# Tuning a nanobody against a putative pterin-4-alpha-carbinolamine dehydratase

The starting design was a 116-residue nanobody that lay across a helix and the adjoining loop of its target, a putative pterin-4-alpha-carbinolamine dehydratase from Planctomycetota. All structures and binding outcomes here were computed, not measured.

Target sequence: MNGTSANALREKSCKPCEGGTEPLERDKVEQTLAELNGWDLDEGGKMIRRKWATRDFKTAVEFVNRVADVAEQEQHHPDLHLTGYRNVTIELTTHAIDGLSENDFIVAAKIDDLPVTLKKEQG

Starting nanobody: QVQLQESGGGLVQAGGSLRLSCVASGRSISALYMVWFRQAPGKERKFVAAIHGGSTYYAESVKGRFTISRDNAKNTVHLQMNSLKPEDTAVYYCHSRDSEYGAAYWGKGTQVTVSS

In silico complex, binder last:
């Protein structure tokens, strides 16, 4: 039960989804999202996403590279979007099951721990 | 920078009804993912209901009995709880997520006690 805290998730490693694996139920998804900070569901409930407004273009590229390292280590790859030269959007889903798995949350929690310099607060 | 304040809890007999409110300040609730959680004594916090955009979602244990709604003009989310059972006894928390700032917020909670 407490294995869904952000710290517990960061200590886990992604596992391949076996045939017949079901997506996480909405209750579990919502309870797990509550342990993370800033990730939202899409309208279909099958993808989680988070946005960062980084300081500048180089910061955004460096952050994306760090995300890539996590994704390669875990063998679970998000969609990465760099727009407006410094805005990064990261989306996670498990295509094999057309929904969300624990792997999506493991990677999200690890991404949340990566260093990134954000633009200065403007209100 | 978002603050959430719950109200409407209390003591009610089984089979009764209560309406909880969560008033948000700092941001319009139309921009927020708004969620109710509850926590019974000695138990972990559990999802109850969510509203985001035009969609609502419910935990299986409350479907058909609870209704989440929002009043954008008053920046308030409501949880209408009907056919209450003793197992609904818990502190109910309002929770929101703010994707623009990568942040999440919790209210202080409101106690609901359902007597048999």
């Amino acid at each position: 039960m407490n294995g869904t805290s952000a710290n517990a998730l960061r200590e886990k490693s992604c596992k391949p989804c076996e045939g017949g694996t079901e997506p996480l139920e909405r209750d579990k998804v919502e309870q797990t999202l509550a342990e993370l900070n800033g990730w939202d569901l899409d309208e279909g409930g099958k993808m989680i996403r988070r946005k960062w407004a980084t300081r500048d273009f180089k910061t955004a590229v460096e952050f994306v590279n760090r995300v890539a390292d996590v994704a390669e280590q875990e063998q679970h790859h998000p969609d990465l979007h760099l727009t407006g030269y410094r805005n990064v959007t990261i989306e996670l889903t498990t295509h094999a099951i057309d929904g969300l798995s624990e792997n999506d949350f493991i990677v999200a929690a690890k991404i949340d721990d990566l260093p990134v310099t954000l633009k200065k607060e403007q209100g | 920078q978002v603050q959430l304040q719950e109200s409407g809890g209390g003591l009610v007999q089984a089979g009764g009804s209560l309406r909880l409110s969560c008033v948000a300040s700092g941001r319009s609730i139309s921009a927020l993912y708004m969620v109710w959680f509850r926590q019974a004594p000695g138990k972990e916090r559990k999802f109850v209901a969510a509203i985001h955009g035009g969609s609502t979602y419910y935990a299986e244990s409350v479907k058909g009995r609870f209704t989440i709604s929002r009043d954008n003009a008053k920046n308030t989310v409501h949880l209408q709880m009907n056919s209450l059972k003793p197992e609904d006894t818990a502190v109910y928390y309002c929770h929101s997520r703010d994707s623009e700032y990568g942040a999440a917020y919790w209210g202080k909670g409101t106690q609901v006690t359902v007597s048999s």

Numbering is sequential along each chain, with no antibody scheme, and residues belong to the binder unless marked as the target's.

Framework residues F37, F47 and W106 covered the helix at target D27, E30, Q31 and A34. In CDR1, Y33 hydrogen-bonded to target R26 and E30, while Y57 in CDR2 rested against target R26. In CDR3, R97 formed a salt bridge with target E30 and leaned on target L33.

Each candidate was built from the baseline, the best design so far, and compared with it. Its changes were carried forward only if it became the new baseline.

## Y57D/R97L

Predicted affinity with Y57D/R97L was severely compromised. Aspartate lacks the ring that had rested on target R26, and leucine cannot form a salt bridge with target E30. No reliable pose emerged, so these losses are only plausible explanations.

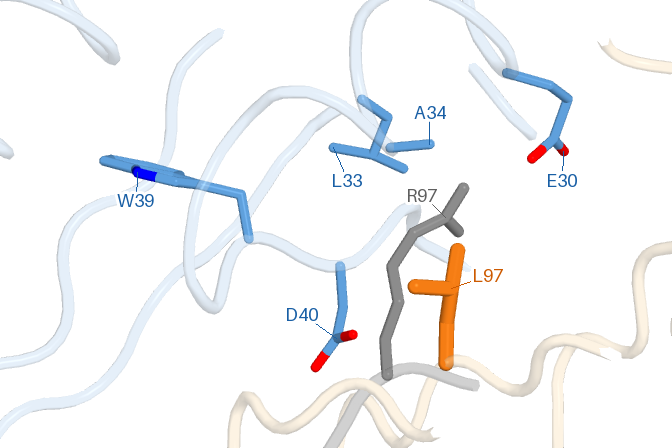
R97L near target E30, L33 and D40, with the old side chain in gray, the new one in orange and target residues in blue. These views use one predicted model apiece and draw its polar contacts as dashes; the discussion ignores those that don't recur across predictions.

## Y58N/R97E

The modelled complex bearing Y58N/R97E was likely far looser than the baseline's. Y58 in CDR2 had only grazed target D27, whereas R97E reversed a charge that had been paired with target E30. Repulsion is a reasonable inference, though the binder could not be placed with confidence.

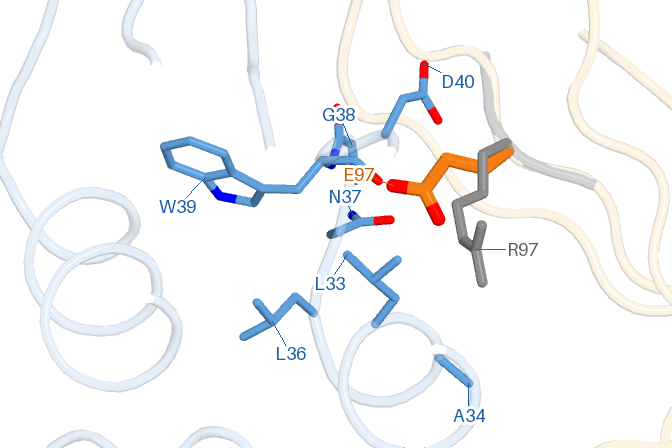
R97E laid onto the earlier design's pose, near target L33, W39 and D40.

## Y33W/H52Y/E100D

The Y33W/H52Y/E100D candidate was predicted to associate more readily, and it became the baseline. W33 gave up tyrosine's hydrogen bonds but spread its larger ring over target R26, D40 and L41, and hydrogen-bonded to the backbone of target D42. In CDR2, H52 had merely brushed target L41, whereas Y52 lay against target E43 and hydrogen-bonded to it.

D100 in CDR3 hardly reached target K51. Elsewhere, V35 gained contact with target E30, F47 with target R26, and R97 with target D40. The larger aromatics probably filled the interface better, although no change was tested alone.

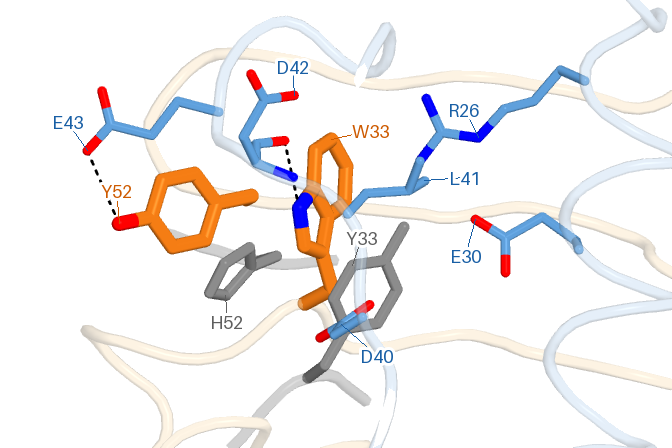
Y33W and H52Y among target R26, D40, L41, D42 and E43.

## W33E/A50G/G102K

What W33E/A50G/G102K did to predicted binding was weaken it. E33 formed a salt bridge with target R26, but lost tryptophan's packing and sat near the like-charged target E30, which may have outweighed the gain. G50 in CDR2 lost alanine's faint contacts, and K102 in CDR3 only skimmed target G38.

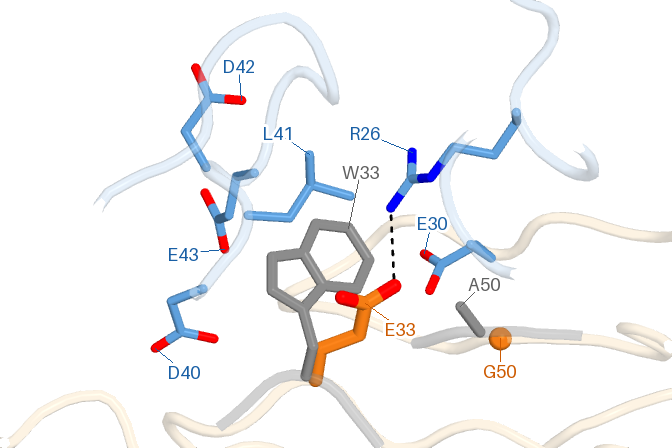
W33E and A50G near target R26, E30 and L41.

## S28T/Y57H

In the model, S28T/Y57H appeared to leave the nanobody better at binding, and both changes were kept. Position 28 in CDR1 made no lasting contact before or after. H57 still lay against target R26 and added a hydrogen bond to it. A neutral histidine can accept such a bond from arginine through a ring nitrogen, making this change the likelier contributor.

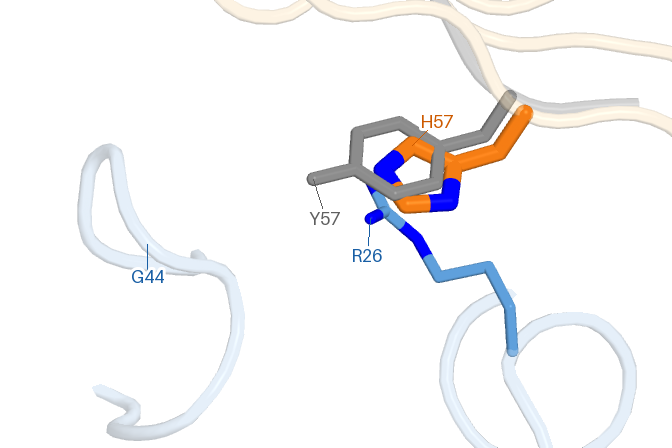
Y57H beside target R26 and G44.

## W33R/H57Y

Under W33R/H57Y, computed affinity went down. R33 formed salt bridges with target E30 and D40, but the pose shifted and R97 lost its own bridge to target E30. The arginines may have competed for the same acidic patch. Y57 also gave up the hydrogen bond to target R26.

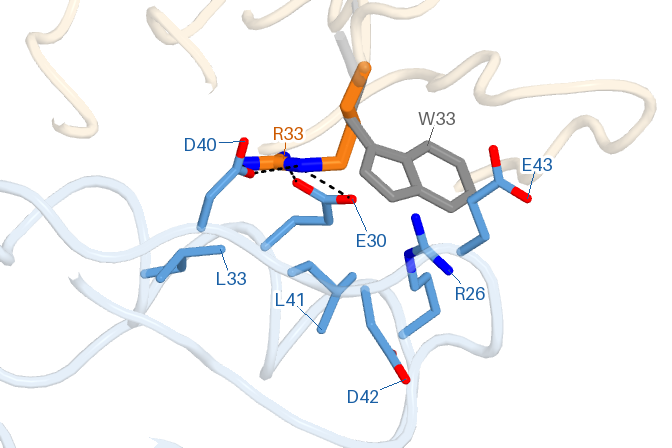
W33R near target E30, D40 and L41.

## R97S/D100G

Expected affinity for R97S/D100G was badly impaired, and no dependable pose was found. In the baseline, R97 bridged both target E30 and D40, while D100 only grazed target K51. Serine has neither arginine's reach nor its charge, which probably mattered more than the glycine.

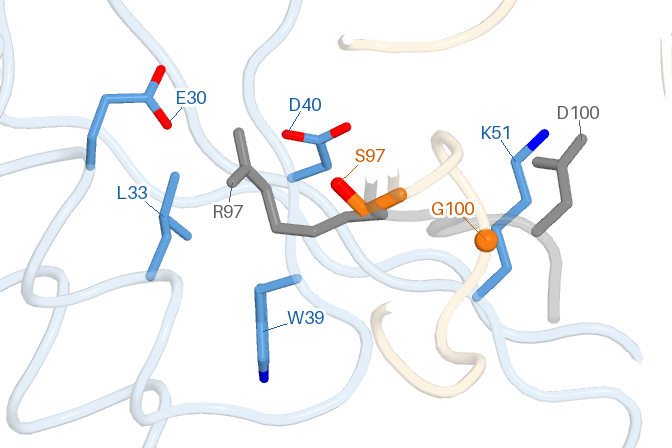
R97S and D100G laid onto the earlier design's pose, near target E30, D40 and K51.

## H57Y/D100Y

With H57Y/D100Y, the complex was predicted to be looser than the baseline's. Y100 settled against target K51, which aspartate had scarcely reached. Y57 stayed against target R26 but lost the hydrogen bond. The result fitted a preference for histidine there, although removing the charge at position 100 may also have cost something.

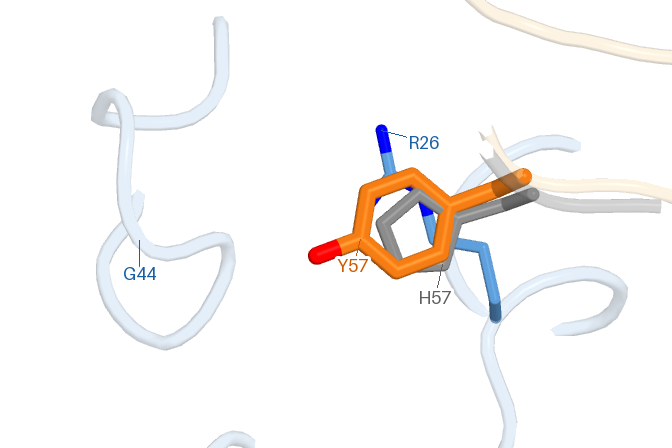
H57Y beside target R26 and G44.

## Y52W/R97D/D100E

The Y52W/R97D/D100E candidate was computed to associate far less readily, and its placement was uncertain. Y52W enlarged the ring that had met target E43, and D100E kept its charge. R97D was the chief suspect, since it put an acid where arginine had paired with target E30 and D40.

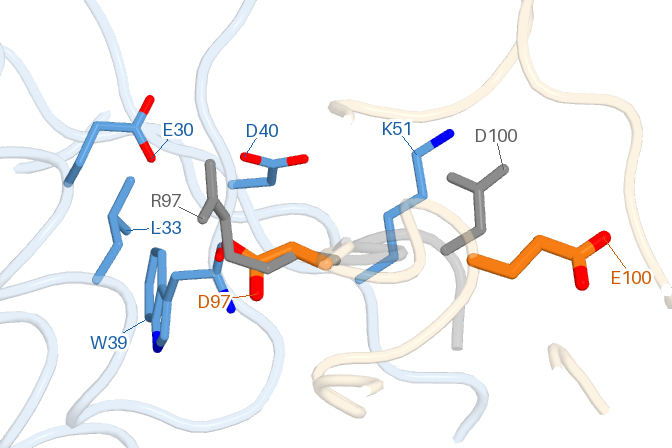
R97D and D100E laid onto the earlier design's pose, near target E30, D40 and K51.

## Y52I/H57Q/G102D

The effect of Y52I/H57Q/G102D on modelled binding was to weaken it sharply. I52 still touched target E43, Q57 kept a hydrogen bond to target R26 without the ring's packing, and D102 gained a salt bridge with target R50. These local contacts explain little of so large a drop. F37, however, lost contact with target Q31 and A34, suggesting that the framework sat less well on the helix.

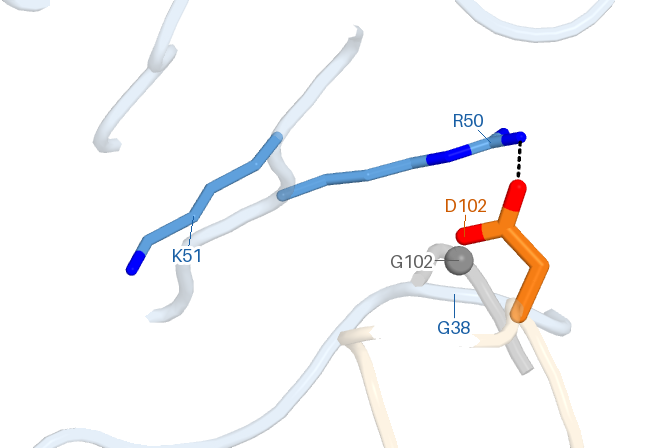
G102D near target G38, R50 and K51.

## L32I/Y101R

L32I/Y101R appeared to make the nanobody a better binder in the model, and this candidate became the baseline. Neither position 32 in CDR1 nor position 101 in CDR3 made lasting contact with the target, before or after. The contacts therefore do not explain the gain, though an effect on loop shape or overall charge is possible.

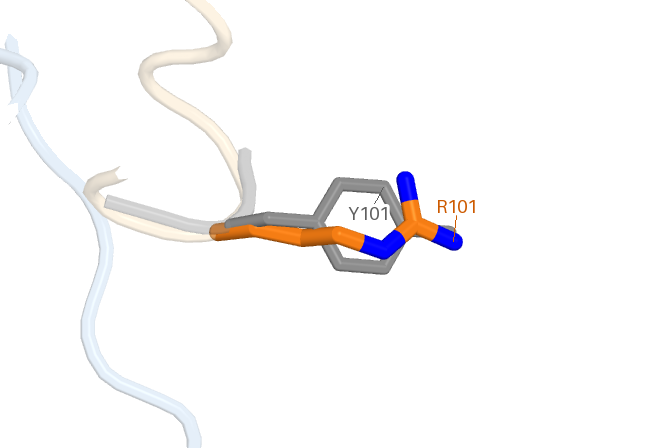
Y101R, with no target residue close enough to be drawn.

## Y52T/R97Y/D98V

Under Y52T/R97Y/D98V, predicted affinity fell steeply, and no trustworthy pose remained. Y52T removed the ring beside target E43, and D98V replaced a CDR3 residue that had only brushed target G38. Tyrosine at 97 offered bulk without the charge to pair with target E30 and D40, probably the greater loss.

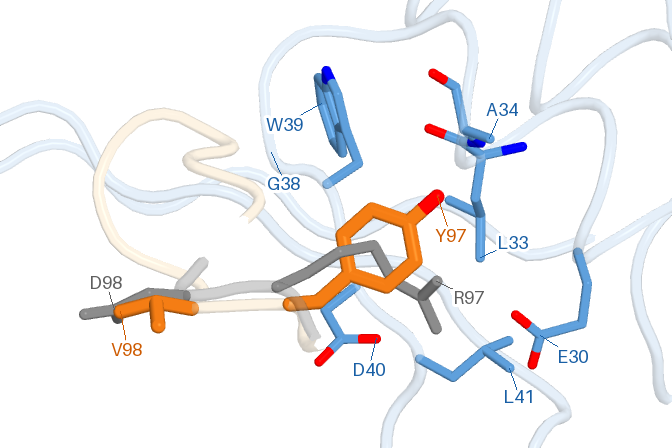
R97Y and D98V laid onto the earlier design's pose, near target E30, G38 and D40.

## D100G/A104G

Computed affinity for D100G/A104G was compromised. G100 and G102 formed backbone hydrogen bonds with target G38, while S99 lost its backbone bond to target K51. Position 104 had no persistent contact in either design. The added glycines may have made CDR3 more flexible and let it settle into a less favorable arrangement.

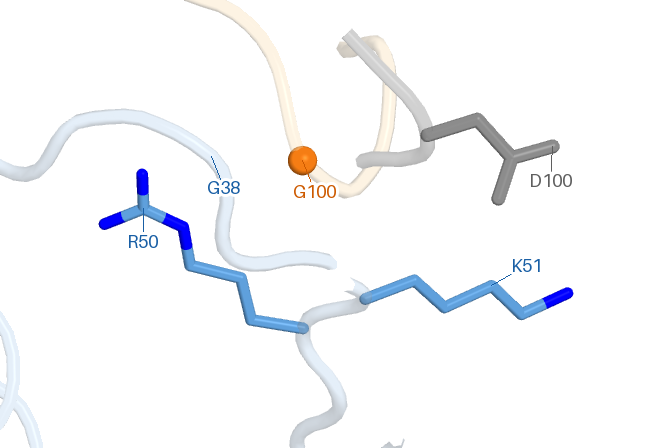
D100G near target G38, R50 and K51, with the old binder laid onto the new pose.

## W33Y/D100Q

The modelled complex with W33Y/D100Q was likely looser than the baseline's. Y33 kept the bond to the backbone of target D42 and touched target D40 and L41, but no longer covered target R26. V35 and F47 lost contact with target E30 and Q31, respectively. Q100 grazed target K51 just as aspartate had, so the smaller ring seemed the likelier cause.

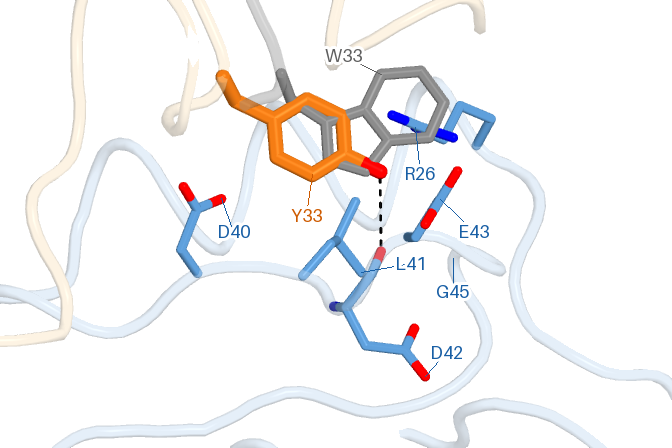
W33Y among target R26, D40, L41 and D42.

## W33Y/H57Y

The W33Y/H57Y candidate was expected to associate less readily than the baseline. Both changes took something from the hold on target R26: position 33 lost its packing there, and position 57 its hydrogen bond. A new contact between S99 and target R49 apparently did not compensate.

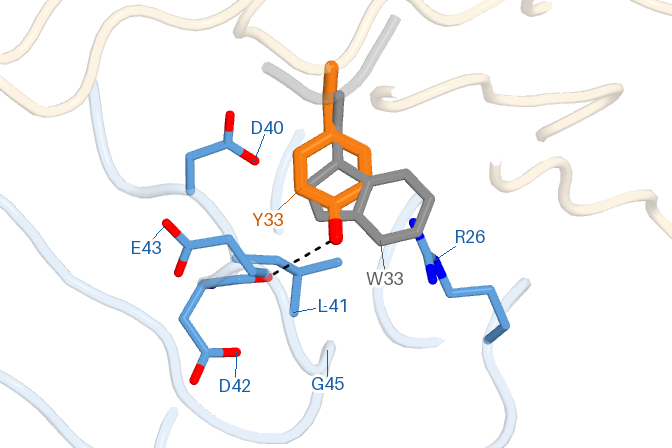
W33Y beside target R26, L41 and D42.

## Y52I/R97I/S99I

What Y52I/R97I/S99I did to predicted binding was weaken it greatly, leaving no credible pose. Y52 had rested on target E43, and S99 had bonded to target K51 through its backbone, which isoleucine could in principle still do. Isoleucine at 97 could not replace the salt bridges to target E30 and D40, the most plausible cause.

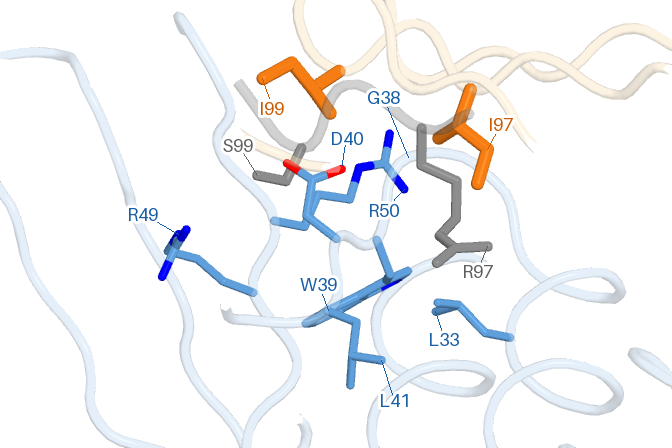
R97I and S99I near target L33, D40, R49 and R50.

## W33K/R97F

In the model, W33K/R97F appeared to leave the nanobody far worse at binding. K33 formed a salt bridge with target E30, and F97 lay against target G38, W39 and D40. The pose shifted, and F47 lost contact with target R26 and Q31. Swapping the places of the aromatic ring and the positive charge evidently did not reproduce the fit of W33 and R97.

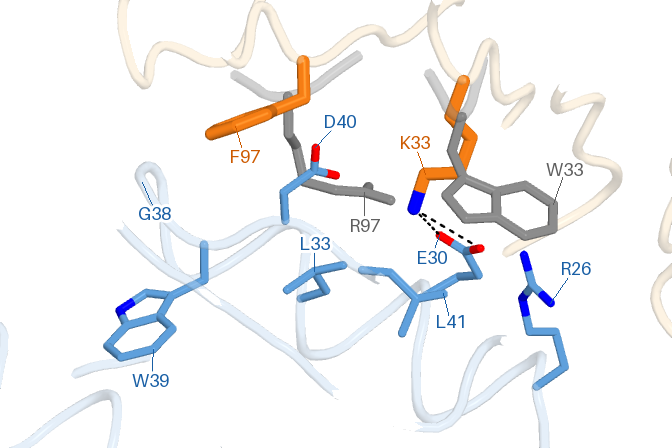
R97F and W33K near target E30, G38, W39 and D40.

## A50L/H57R/D100P

Under A50L/H57R/D100P, expected affinity dropped sharply, and the binder could not be reliably positioned. Leucine may have crowded the space where A50 skimmed target R26 and E30. Arginine at 57 would face the like-charged target R26, and proline could have distorted CDR3. Any of these might have contributed.

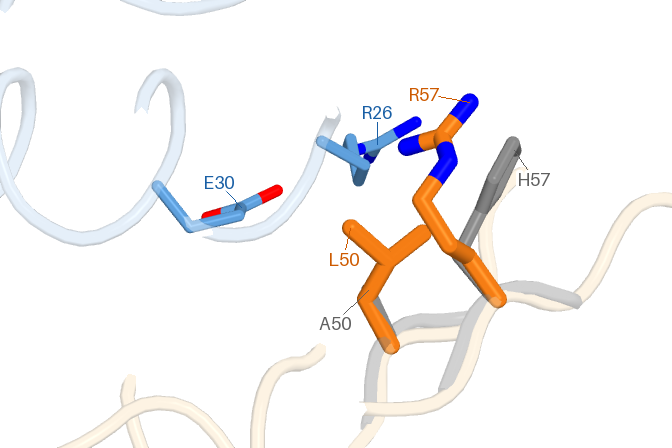
H57R and A50L laid onto the earlier design's pose, near target R26 and E30.

## D100W/G102H

Predicted affinity for D100W/G102H was reduced. Both positions had made only glancing contacts. W100 now lay against target K51, A53 and N87, while H102 touched target R50, K51 and W52 and hydrogen-bonded to target R50 and the backbone of target K51. These added contacts do not explain the decline, though loop strain from replacing glycine is one possibility.

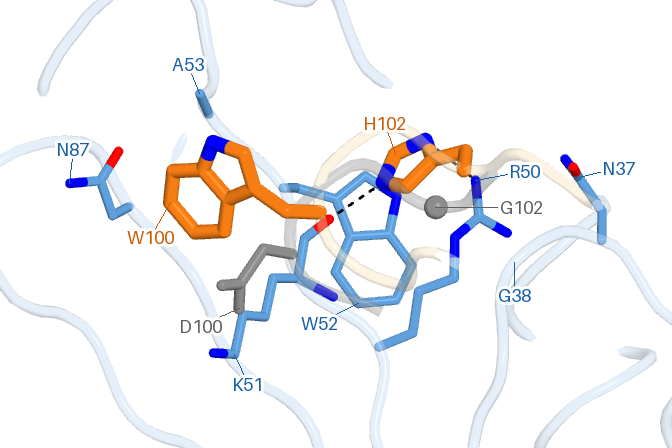
G102H and D100W near target R50, K51, W52, A53 and N87.

## The final design

The best design was the one reached with L32I/Y101R. It carried S28T/L32I/Y33W/H52Y/Y57H/E100D/Y101R, had a confidently modelled interface, and was predicted to bind far better than the start.

Final nanobody: QVQLQESGGGLVQAGGSLRLSCVASGRTISAIWMVWFRQAPGKERKFVAAIYGGSTHYAESVKGRFTISRDNAKNTVHLQMNSLKPEDTAVYYCHSRDSDRGAAYWGKGTQVTVSS

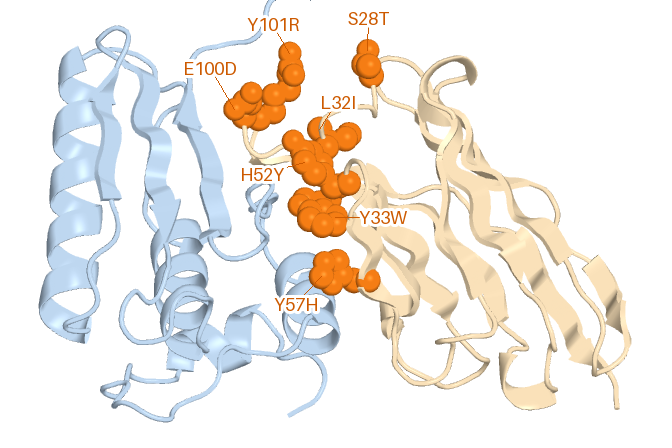
The whole final complex, with the target in pale blue, the binder in pale orange and side chains that differ from the start as orange spheres.

## What this target wants from a binder

Because changes always came in groups, preferences at single positions are inferences. The predictions most consistently favored arginine at 97, long enough to lie along target L33 and charged to pair with target E30 and D40. Every candidate that replaced it fared far worse, whether the substitute was acidic, polar, aliphatic or aromatic.

They also favored a broad tryptophan at 33, covering target R26 and L41 and bonding to the backbone of target D42, and a histidine at 57 that both touched and hydrogen-bonded to target R26. Tyrosine at 52 sat well against target E43. Hydrophobic V35, F37, F47 and W106 covered the helix, though they were never varied, and the backbone of S99 held CDR3 to target K51.

The predictions argued against charged residues at 33, a return to tyrosine at 33 or 57, and extra glycines or bulky rings around position 100. New salt bridges and added contacts were no guarantee of improvement, especially when they came at the expense of packing on the helix or the hold on target R26 and E30.